User: The target is an ANTAR domain-containing protein from an Actinomycetota bacterium.

Target sequence: MKSTHDDPTLPEDHDEIKREELEALEREVDGLKTALGTRTLIGKAIGLIIEREGVNETEAFEMLKTMSQHTNVRLRDVAARLAQEAQPAGKQEPEAPPP

Starting antibody Fv, numbered sequentially along each chain: VH: DVQLQESGPSLVKPSQTLSLTCSVTGDSVTNLPYSWIRKFPGNRLEYMGYVTYSGDTYYNPSLKSRISITRDTSKNQYYLDLNSVTTEDTATYYCANRAGSYWGQGTLVTVSA VL: DIVLTQSPATLSVTPGNSVSLSCRASQSVGKVLHWYQQKSHESPRLLIKFASTLESGIPSRFSGSGSGTDFTLSINSVETEDFGMYFCQQFIIDSYTFGGGTKLEIK

This is the structural model for those sequences.
Amino acid sequence: MKSTHDDPTLPEDHDEIKREELEALEREVDGLKTALGTRTLIGKAIGLIIEREGVNETEAFEMLKTMSQHTNVRLRDVAARLAQEAQPAGKQEPEAPPP
Amino acid sequence: DVQLQESGPSLVKPSQTLSLTCSVTGDSVTNLPYSWIRKFPGNRLEYMGYVTYSGDTYYNPSLKSRISITRDTSKNQYYLDLNSVTTEDTATYYCANRAGSYWGQGTLVTVSA
Amino acid sequence: DIVLTQSPATLSVTPGNSVSLSCRASQSVGKVLHWYQQKSHESPRLLIKFASTLESGIPSRFSGSGSGTDFTLSINSVETEDFGMYFCQQFIIDSYTFGGGTKLEIK
Repeated sequence: MKSTHDDPTLPEDHDEIKREELEALEREVDGLKTALGTRTLIGKAIGLIIEREGVNETEAFEMLKTMSQHTNVRLRDVAARLAQEAQPAGKQEPEAPPP
Repeated sequence: DVQLQESGPSLVKPSQTLSLTCSVTGDSVTNLPYSWIRKFPGNRLEYMGYVTYSGDTYYNPSLKSRISITRDTSKNQYYLDLNSVTTEDTATYYCANRAGSYWGQGTLVTVSA
Repeated sequence: DIVLTQSPATLSVTPGNSVSLSCRASQSVGKVLHWYQQKSHESPRLLIKFASTLESGIPSRFSGSGSGTDFTLSINSVETEDFGMYFCQQFIIDSYTFGGGTKLEIK
């Protein structure tokens, strides 16, 4: 009686499934790293807007979203640009008026 | 609680520098970003520029070659200098915080020969 | 530059009636728009911040609405102390402009 012609999964099939699972996990990790980088840039941009405008965090985020909409540029890219513009080498410092 | 008061000349001759002081009381001038705004005859408002918490400045591009905003934290004051004025700079000048919740009373400056 | 166009230029109203003032932006400003009142011989007074948030100390008969390019300031049951100039201001990061104003006067 017997024997079934349906074999259990072969070793190659198990290795293929494990490789596919590893590749899926690697893609998920890369996505999470990208998301973390974006969150960090947005946080820096929010802090710069708070300093410049004297607004709270929610208001600063609204201003950042509005800038993204106004320029038709992704939020991450607007945040990156603001973070770059805040680098010390390009800042203009206030001075007392000459006598 | 925060109070702002403009001071300076009411009459300036063409080609001179317009210099105004804003005195801040009730808080430190470093605790908010502060701005200068002016109102022309005919009710047109123009945003001139501001100084941030850290002392960085931003100027309206139409004024960038002529304007300077500075502050003296020991006196709790910030300043406007507008160079090379003409009769078109005649306006009421206001100091205000950047968010717009506190304003000085305004000072009329006339530019006339 | 972003141009703010306020209409009407003058609005006559009998006290007790309600009014709406318009501010239109030439490009989207999201909700980054303030409303100010300025009475004769006074400094501007902030009424509404971020399109719809009532500033502390401002009577609840004032309200703001809108987003993007079309904004409205509403005054429910206008009182005699409400007459004067009303300005909108946008302040997205690289642009800071005021509208031309609406004069609210007694009919």

Expert: All structures and binding outcomes discussed here are computed predictions, not measurements.

User: What happens with light S28G and light D94G together?

Expert: Predicted affinity increases. In CDR-L1, light S28 only grazes target H70, whereas glycine makes a backbone hydrogen bond to it. In CDR-L3, light D94 has marginal contact with target M67, and its replacement has no lasting contact. Glycine's flexibility may help the first loop reach the histidine, and removing a charge beside a methionine may also help, but the two effects cannot be separated. This variant becomes the incumbent, the best design so far and the base for further mutation.

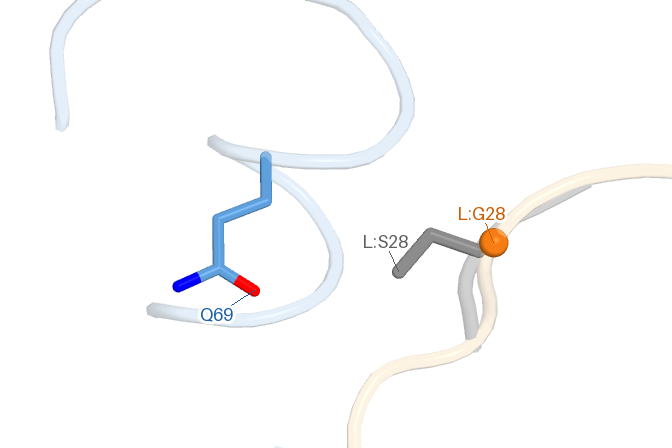
Light S28G near target Q69, with the old side chain in gray, the new residue in orange and the target in blue. The close-ups each come from a single predicted structure, whose polar contacts are dashed; the description keeps to bonds found in a majority of the models.

User: How does light V32G compare with that incumbent?

Expert: Its predicted affinity is lower. Light V32, in CDR-L1, rests against target E62, M63 and T66, and the glycine variant has no reliably modelled pose. Valine's compact, branched side chain probably fills space against this helix that glycine leaves empty. The valine stays.

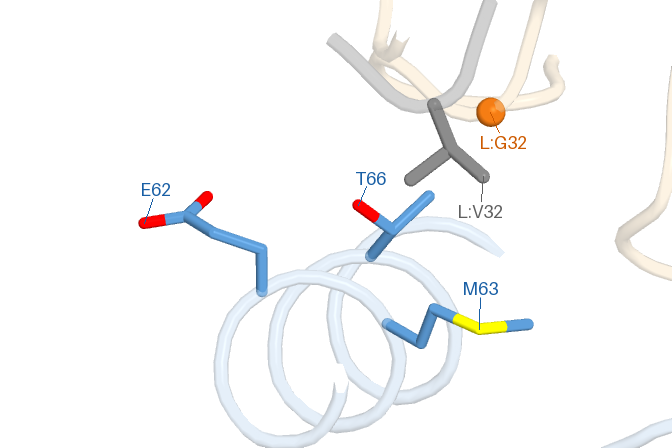
Light V32G with target E62, M63 and T66.

User: What about light F50Y?

Expert: It is predicted to impair binding severely. Light F50, in CDR-L2, lies against target V55, E59, E62 and M63. Tyrosine adds only a hydroxyl, yet the variant cannot be placed on the target with confidence. A likely reading is that the ring fits snugly by the valine and methionine, with little room for an extra polar group. The incumbent keeps phenylalanine.

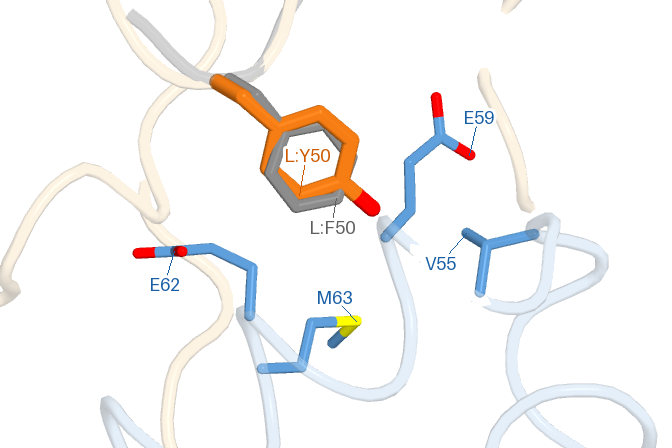
Light F50Y laid onto the earlier design's pose, with target V55, E59, E62 and M63.

User: What does heavy Y53T do?

Expert: Predicted affinity is higher. In CDR-H2, heavy Y53 leans against target E51, while threonine forms a hydrogen bond to it. A short side chain with a hydroxyl may suit this carboxylate better than a large ring does.

Other contacts adjust too. Heavy Y50 gains a hydrogen bond to target R52, heavy Y58 settles against that same arginine, and light K31 meets target E62. Packing is lost between heavy T52 and target E51, and between light I93 and target M63. The mutation is carried forward in the new incumbent.

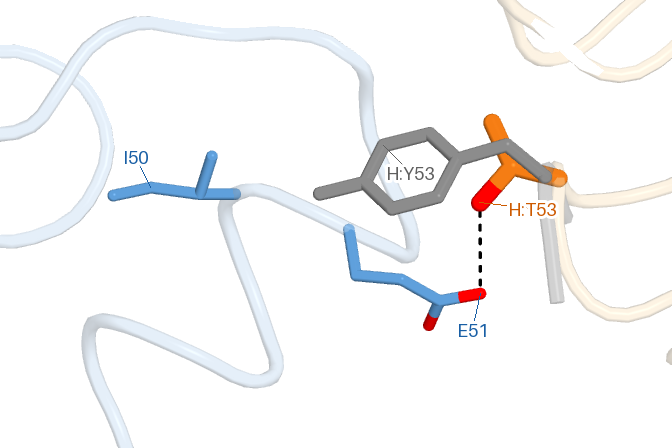
Heavy Y53T with target I50 and E51.

User: And heavy R98L combined with light K49N?

Expert: Predicted affinity decreases sharply. Heavy R98, in CDR-H3, lies against target E53 and forms a salt bridge with it, while the framework residue light K49 forms another with target E59. Neither leucine nor asparagine carries the charge those pairings need, and no dependable pose emerges. Lost attraction to the glutamates is a plausible cause, though this variant cannot tell us each mutation's share. Neither is kept.

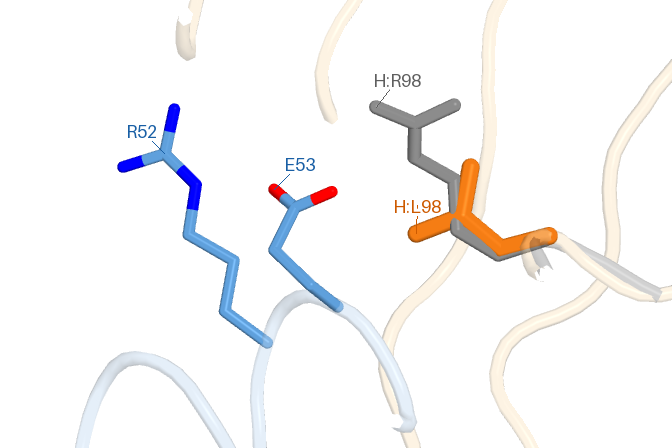
Heavy R98L laid onto the earlier design's pose, with target R52 and E53.

User: How does heavy T52Y with light K49R fare?

Expert: Predicted affinity is much lower. Both positions keep their contacts: tyrosine in CDR-H2 touches target R52 as threonine does, and light R49 preserves the salt bridge to target E59. The losses are nearby, where target R52 gives up its hydrogen bond with heavy Y50 and its packing with heavy Y58. The larger ring may disturb that cluster, although a cost from light K49R cannot be excluded. The incumbent stands.

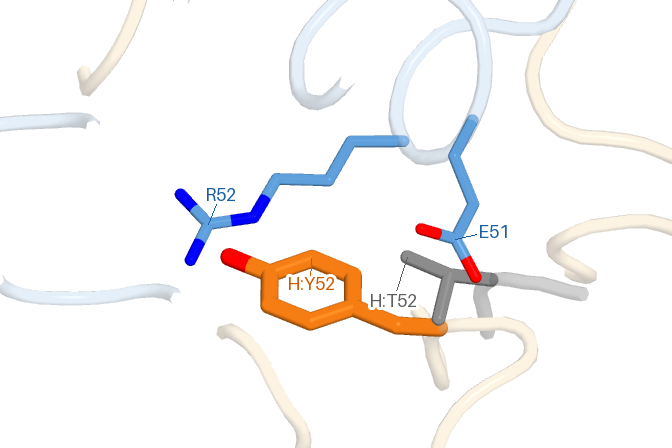
Heavy T52Y with target E51 and R52.

User: What is the effect of heavy R98G alone?

Expert: This mutation is predicted to impair binding greatly. Glycine removes the side chain that supplies both packing and a salt bridge to target E53, and the variant's placement becomes uncertain. With nothing else mutated, the result points to heavy R98 itself as important, probably for its combination of reach and positive charge. Arginine is retained.

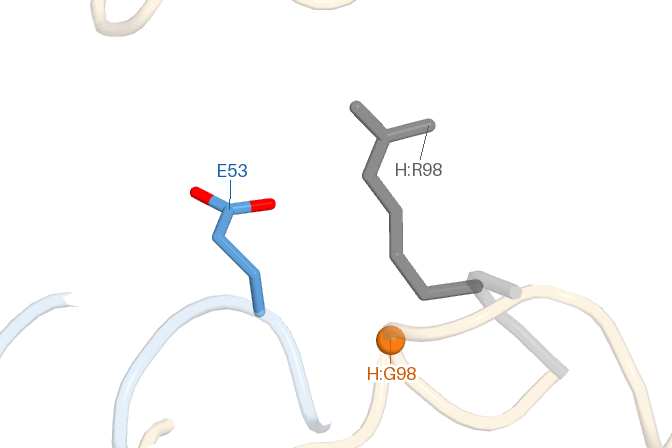
Heavy R98G with target E53.

User: What about light F91L together with light G94R?

Expert: Predicted affinity decreases. Both positions are in CDR-L3. Light F91 presses against target M63, which leucine hardly reaches. Light G94 only brushes target R52, whereas arginine forms a salt bridge to target E85. Aromatic rings pair well with methionine, so the lost packing may outweigh the new charge pair, but arginine could also have its own cost in the loop. The incumbent is unchanged.

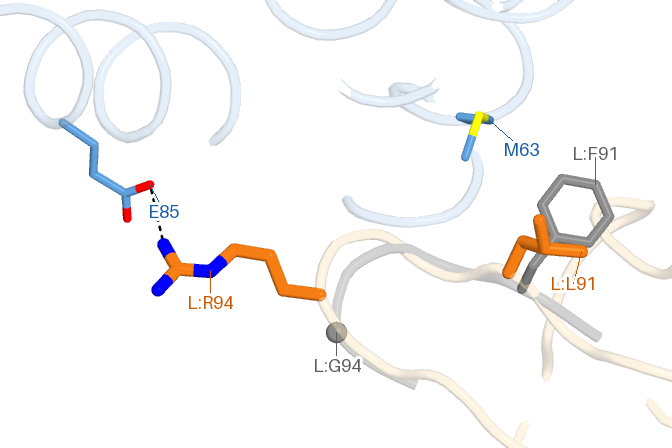
Light G94R and light F91L with target M63 and E85.

User: How does light K31S turn out?

Expert: The variant has lower predicted affinity. Light K31, in CDR-L1, lies along target E62, while serine makes only glancing contact with target E62 and T66. The pose shifts: light I93 gains contact with target M63, but heavy Y50 loses its hydrogen bonds to target R52 and E53. A long, positive side chain beside the glutamate may help hold the whole Fv in position. Lysine stays.

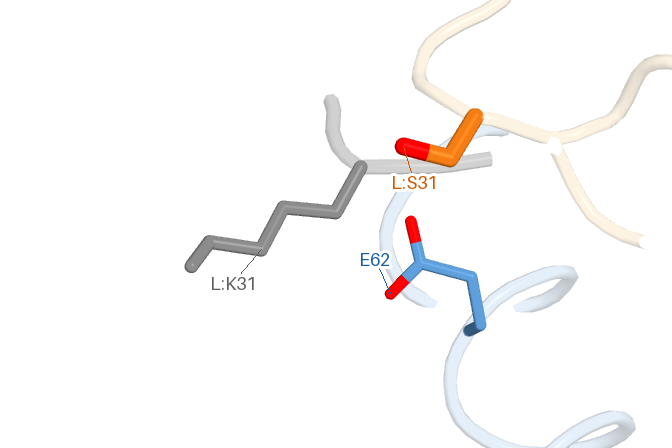
Light K31S with target E62.

User: And heavy S54N?

Expert: Predicted affinity is about the same. Heavy S54, in CDR-H2, makes backbone and side-chain hydrogen bonds to target E51. Asparagine keeps these and adds packing, and heavy T53 gains a backbone hydrogen bond to the same glutamate. The added contacts bring no clear benefit, for reasons the structure does not reveal, so the incumbent keeps serine.

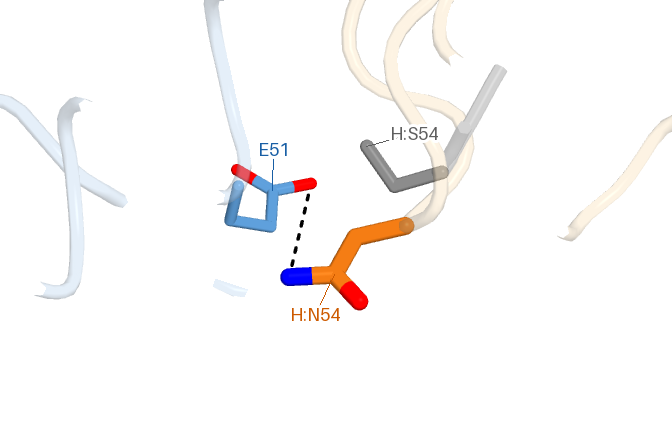
Heavy S54N with target E51.

User: What does light G30A do?

Expert: It brings a large decrease in predicted affinity. Light G30, in CDR-L1, just skims target E62, T66 and Q69, and with alanine there is no trustworthy pose. Such faint contacts do not explain the loss by themselves. There may be no room for a methyl group so near the helix, or the loop may need a backbone shape that glycine adopts more easily. The mutation is dropped.

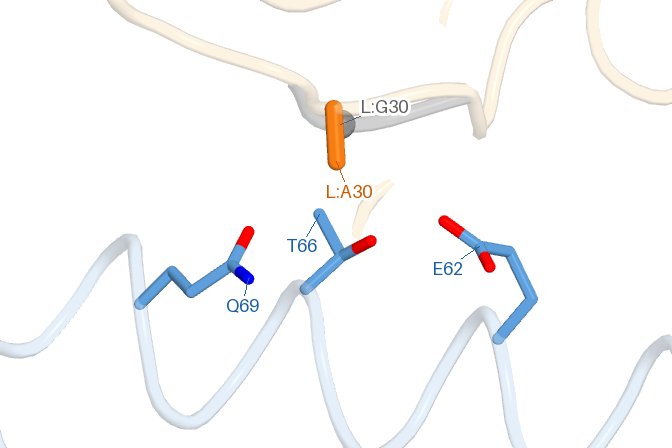
Light G30A laid onto the earlier design's pose, with target E62, T66 and Q69.

User: What happens with heavy S54A?

Expert: Predicted affinity is essentially unchanged. Alanine loses serine's side-chain hydrogen bond to target E51 but keeps the backbone one. Heavy T53 again gains a backbone hydrogen bond to that glutamate, while light V32 loses contact with target E62. Since serine, asparagine and alanine fare alike, the side chain here seems to matter little among these choices. The incumbent remains as it is.

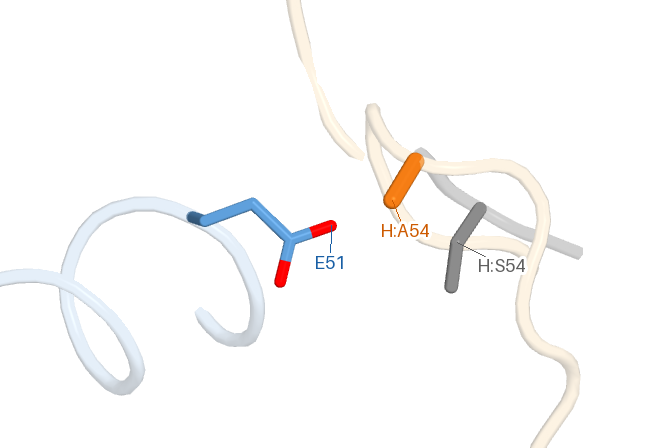
Heavy S54A with target E51.

User: How about light I93D?

Expert: Predicted affinity is far lower. Light I93, in CDR-L3, nestles against target I49 and M67, while aspartate keeps only a faint contact with the methionine. The pose moves, heavy Y50 loses its hydrogen bonds to target R52 and E53, and heavy Y58 comes away from target R52. This hydrophobic patch probably offers a carboxylate nothing to replace the water it would have to shed. Isoleucine is kept.

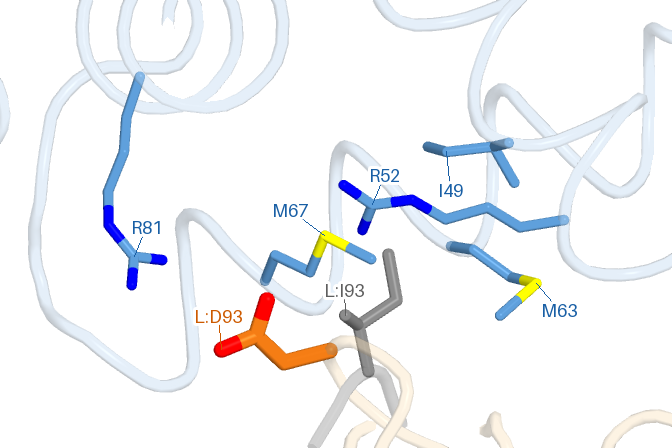
Light I93D with target I49, R52, M63, M67 and R81.

User: What is the effect of light Y96T?

Expert: It is predicted to improve binding. Light Y96, in CDR-L3, hydrogen-bonds to target E53 in the starting design, but in the incumbent it only grazes target R52 and E53. Threonine has no persistent target contact, while light I93 regains its packing against target M63. The benefit therefore looks indirect: removing a bulky, little-used ring may let the loop settle onto the hydrophobic patch. This variant becomes the incumbent.

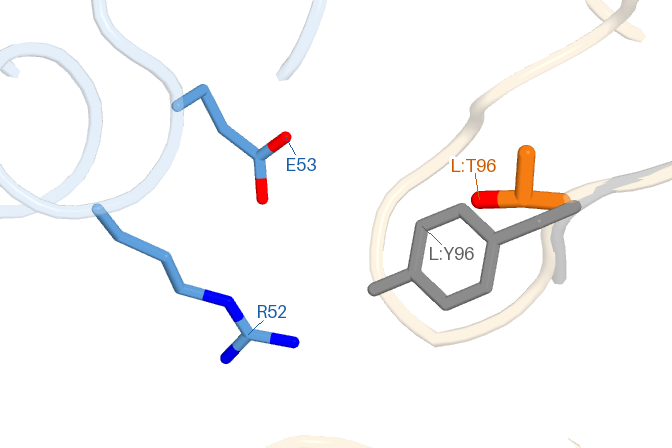
Light Y96T with target R52 and E53.

User: And heavy P33E?

Expert: Predicted affinity decreases steeply. Heavy P33, in CDR-H1, fits against target R52, E53 and G54, where a helix gives way to a loop. The glutamate variant has no convincing pose. It may put a negative charge too close to target E53, and it gives up proline's compact, rigid ring. Proline stays.

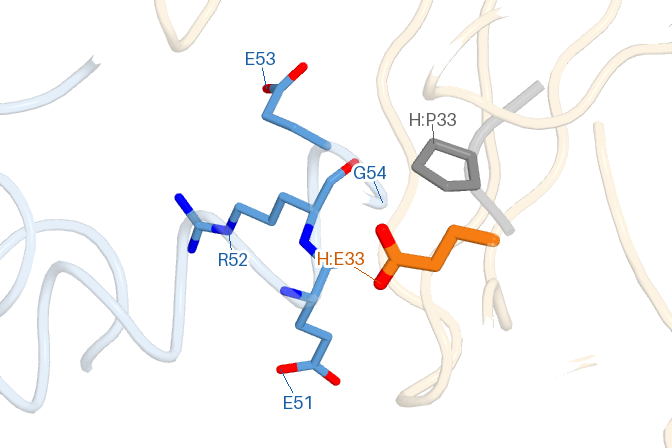
Heavy P33E with target E51, R52, E53 and G54.

User: Which design is best overall?

Expert: It is the incumbent carrying heavy Y53T with light S28G, D94G and Y96T. Its predicted affinity is much higher than the starting design's, and its interface is modelled with moderate confidence.

Final sequence: VH: DVQLQESGPSLVKPSQTLSLTCSVTGDSVTNLPYSWIRKFPGNRLEYMGYVTTSGDTYYNPSLKSRISITRDTSKNQYYLDLNSVTTEDTATYYCANRAGSYWGQGTLVTVSA VL: DIVLTQSPATLSVTPGNSVSLSCRASQGVGKVLHWYQQKSHESPRLLIKFASTLESGIPSRFSGSGSGTDFTLSINSVETEDFGMYFCQQFIIGSTTFGGGTKLEIK

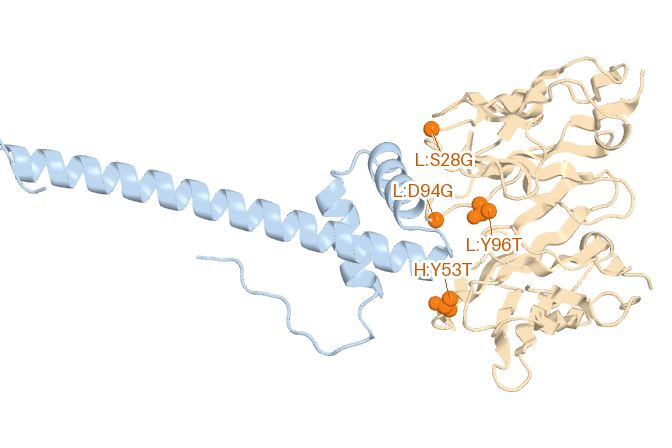
The final complex, with the target in pale blue, the binder in pale orange and the side chains that differ from the start as orange spheres.

User: What does this target want from a binder?

Expert: The predictions favor close hydrophobic packing around target M63 and its neighbors: phenylalanine at light 50, valine at light 32 and isoleucine at light 93, which also covers target I49 and M67. Phenylalanine at light 91 probably contributes, though it is only changed as part of a pair.

They also favor long, positive side chains facing the target's glutamates. Heavy R98 at target E53 is the clearest case, followed by light K31 at target E62 and, less certainly, light K49 at target E59. Around target R52, the preferred arrangement is compact residues at heavy P33 and T52, with heavy Y50 and Y58 engaged and heavy T53 hydrogen-bonding to target E51.

Small residues are favored at light G30 and T96, as is the combination of light G28 and G94, while heavy 54 accepts serine, asparagine or alanine. The predictions argue against acidic residues at light 93 or heavy 33, even small additions at light 30 or 50, and stripping back the side chains at heavy 98, light 31 or light 32.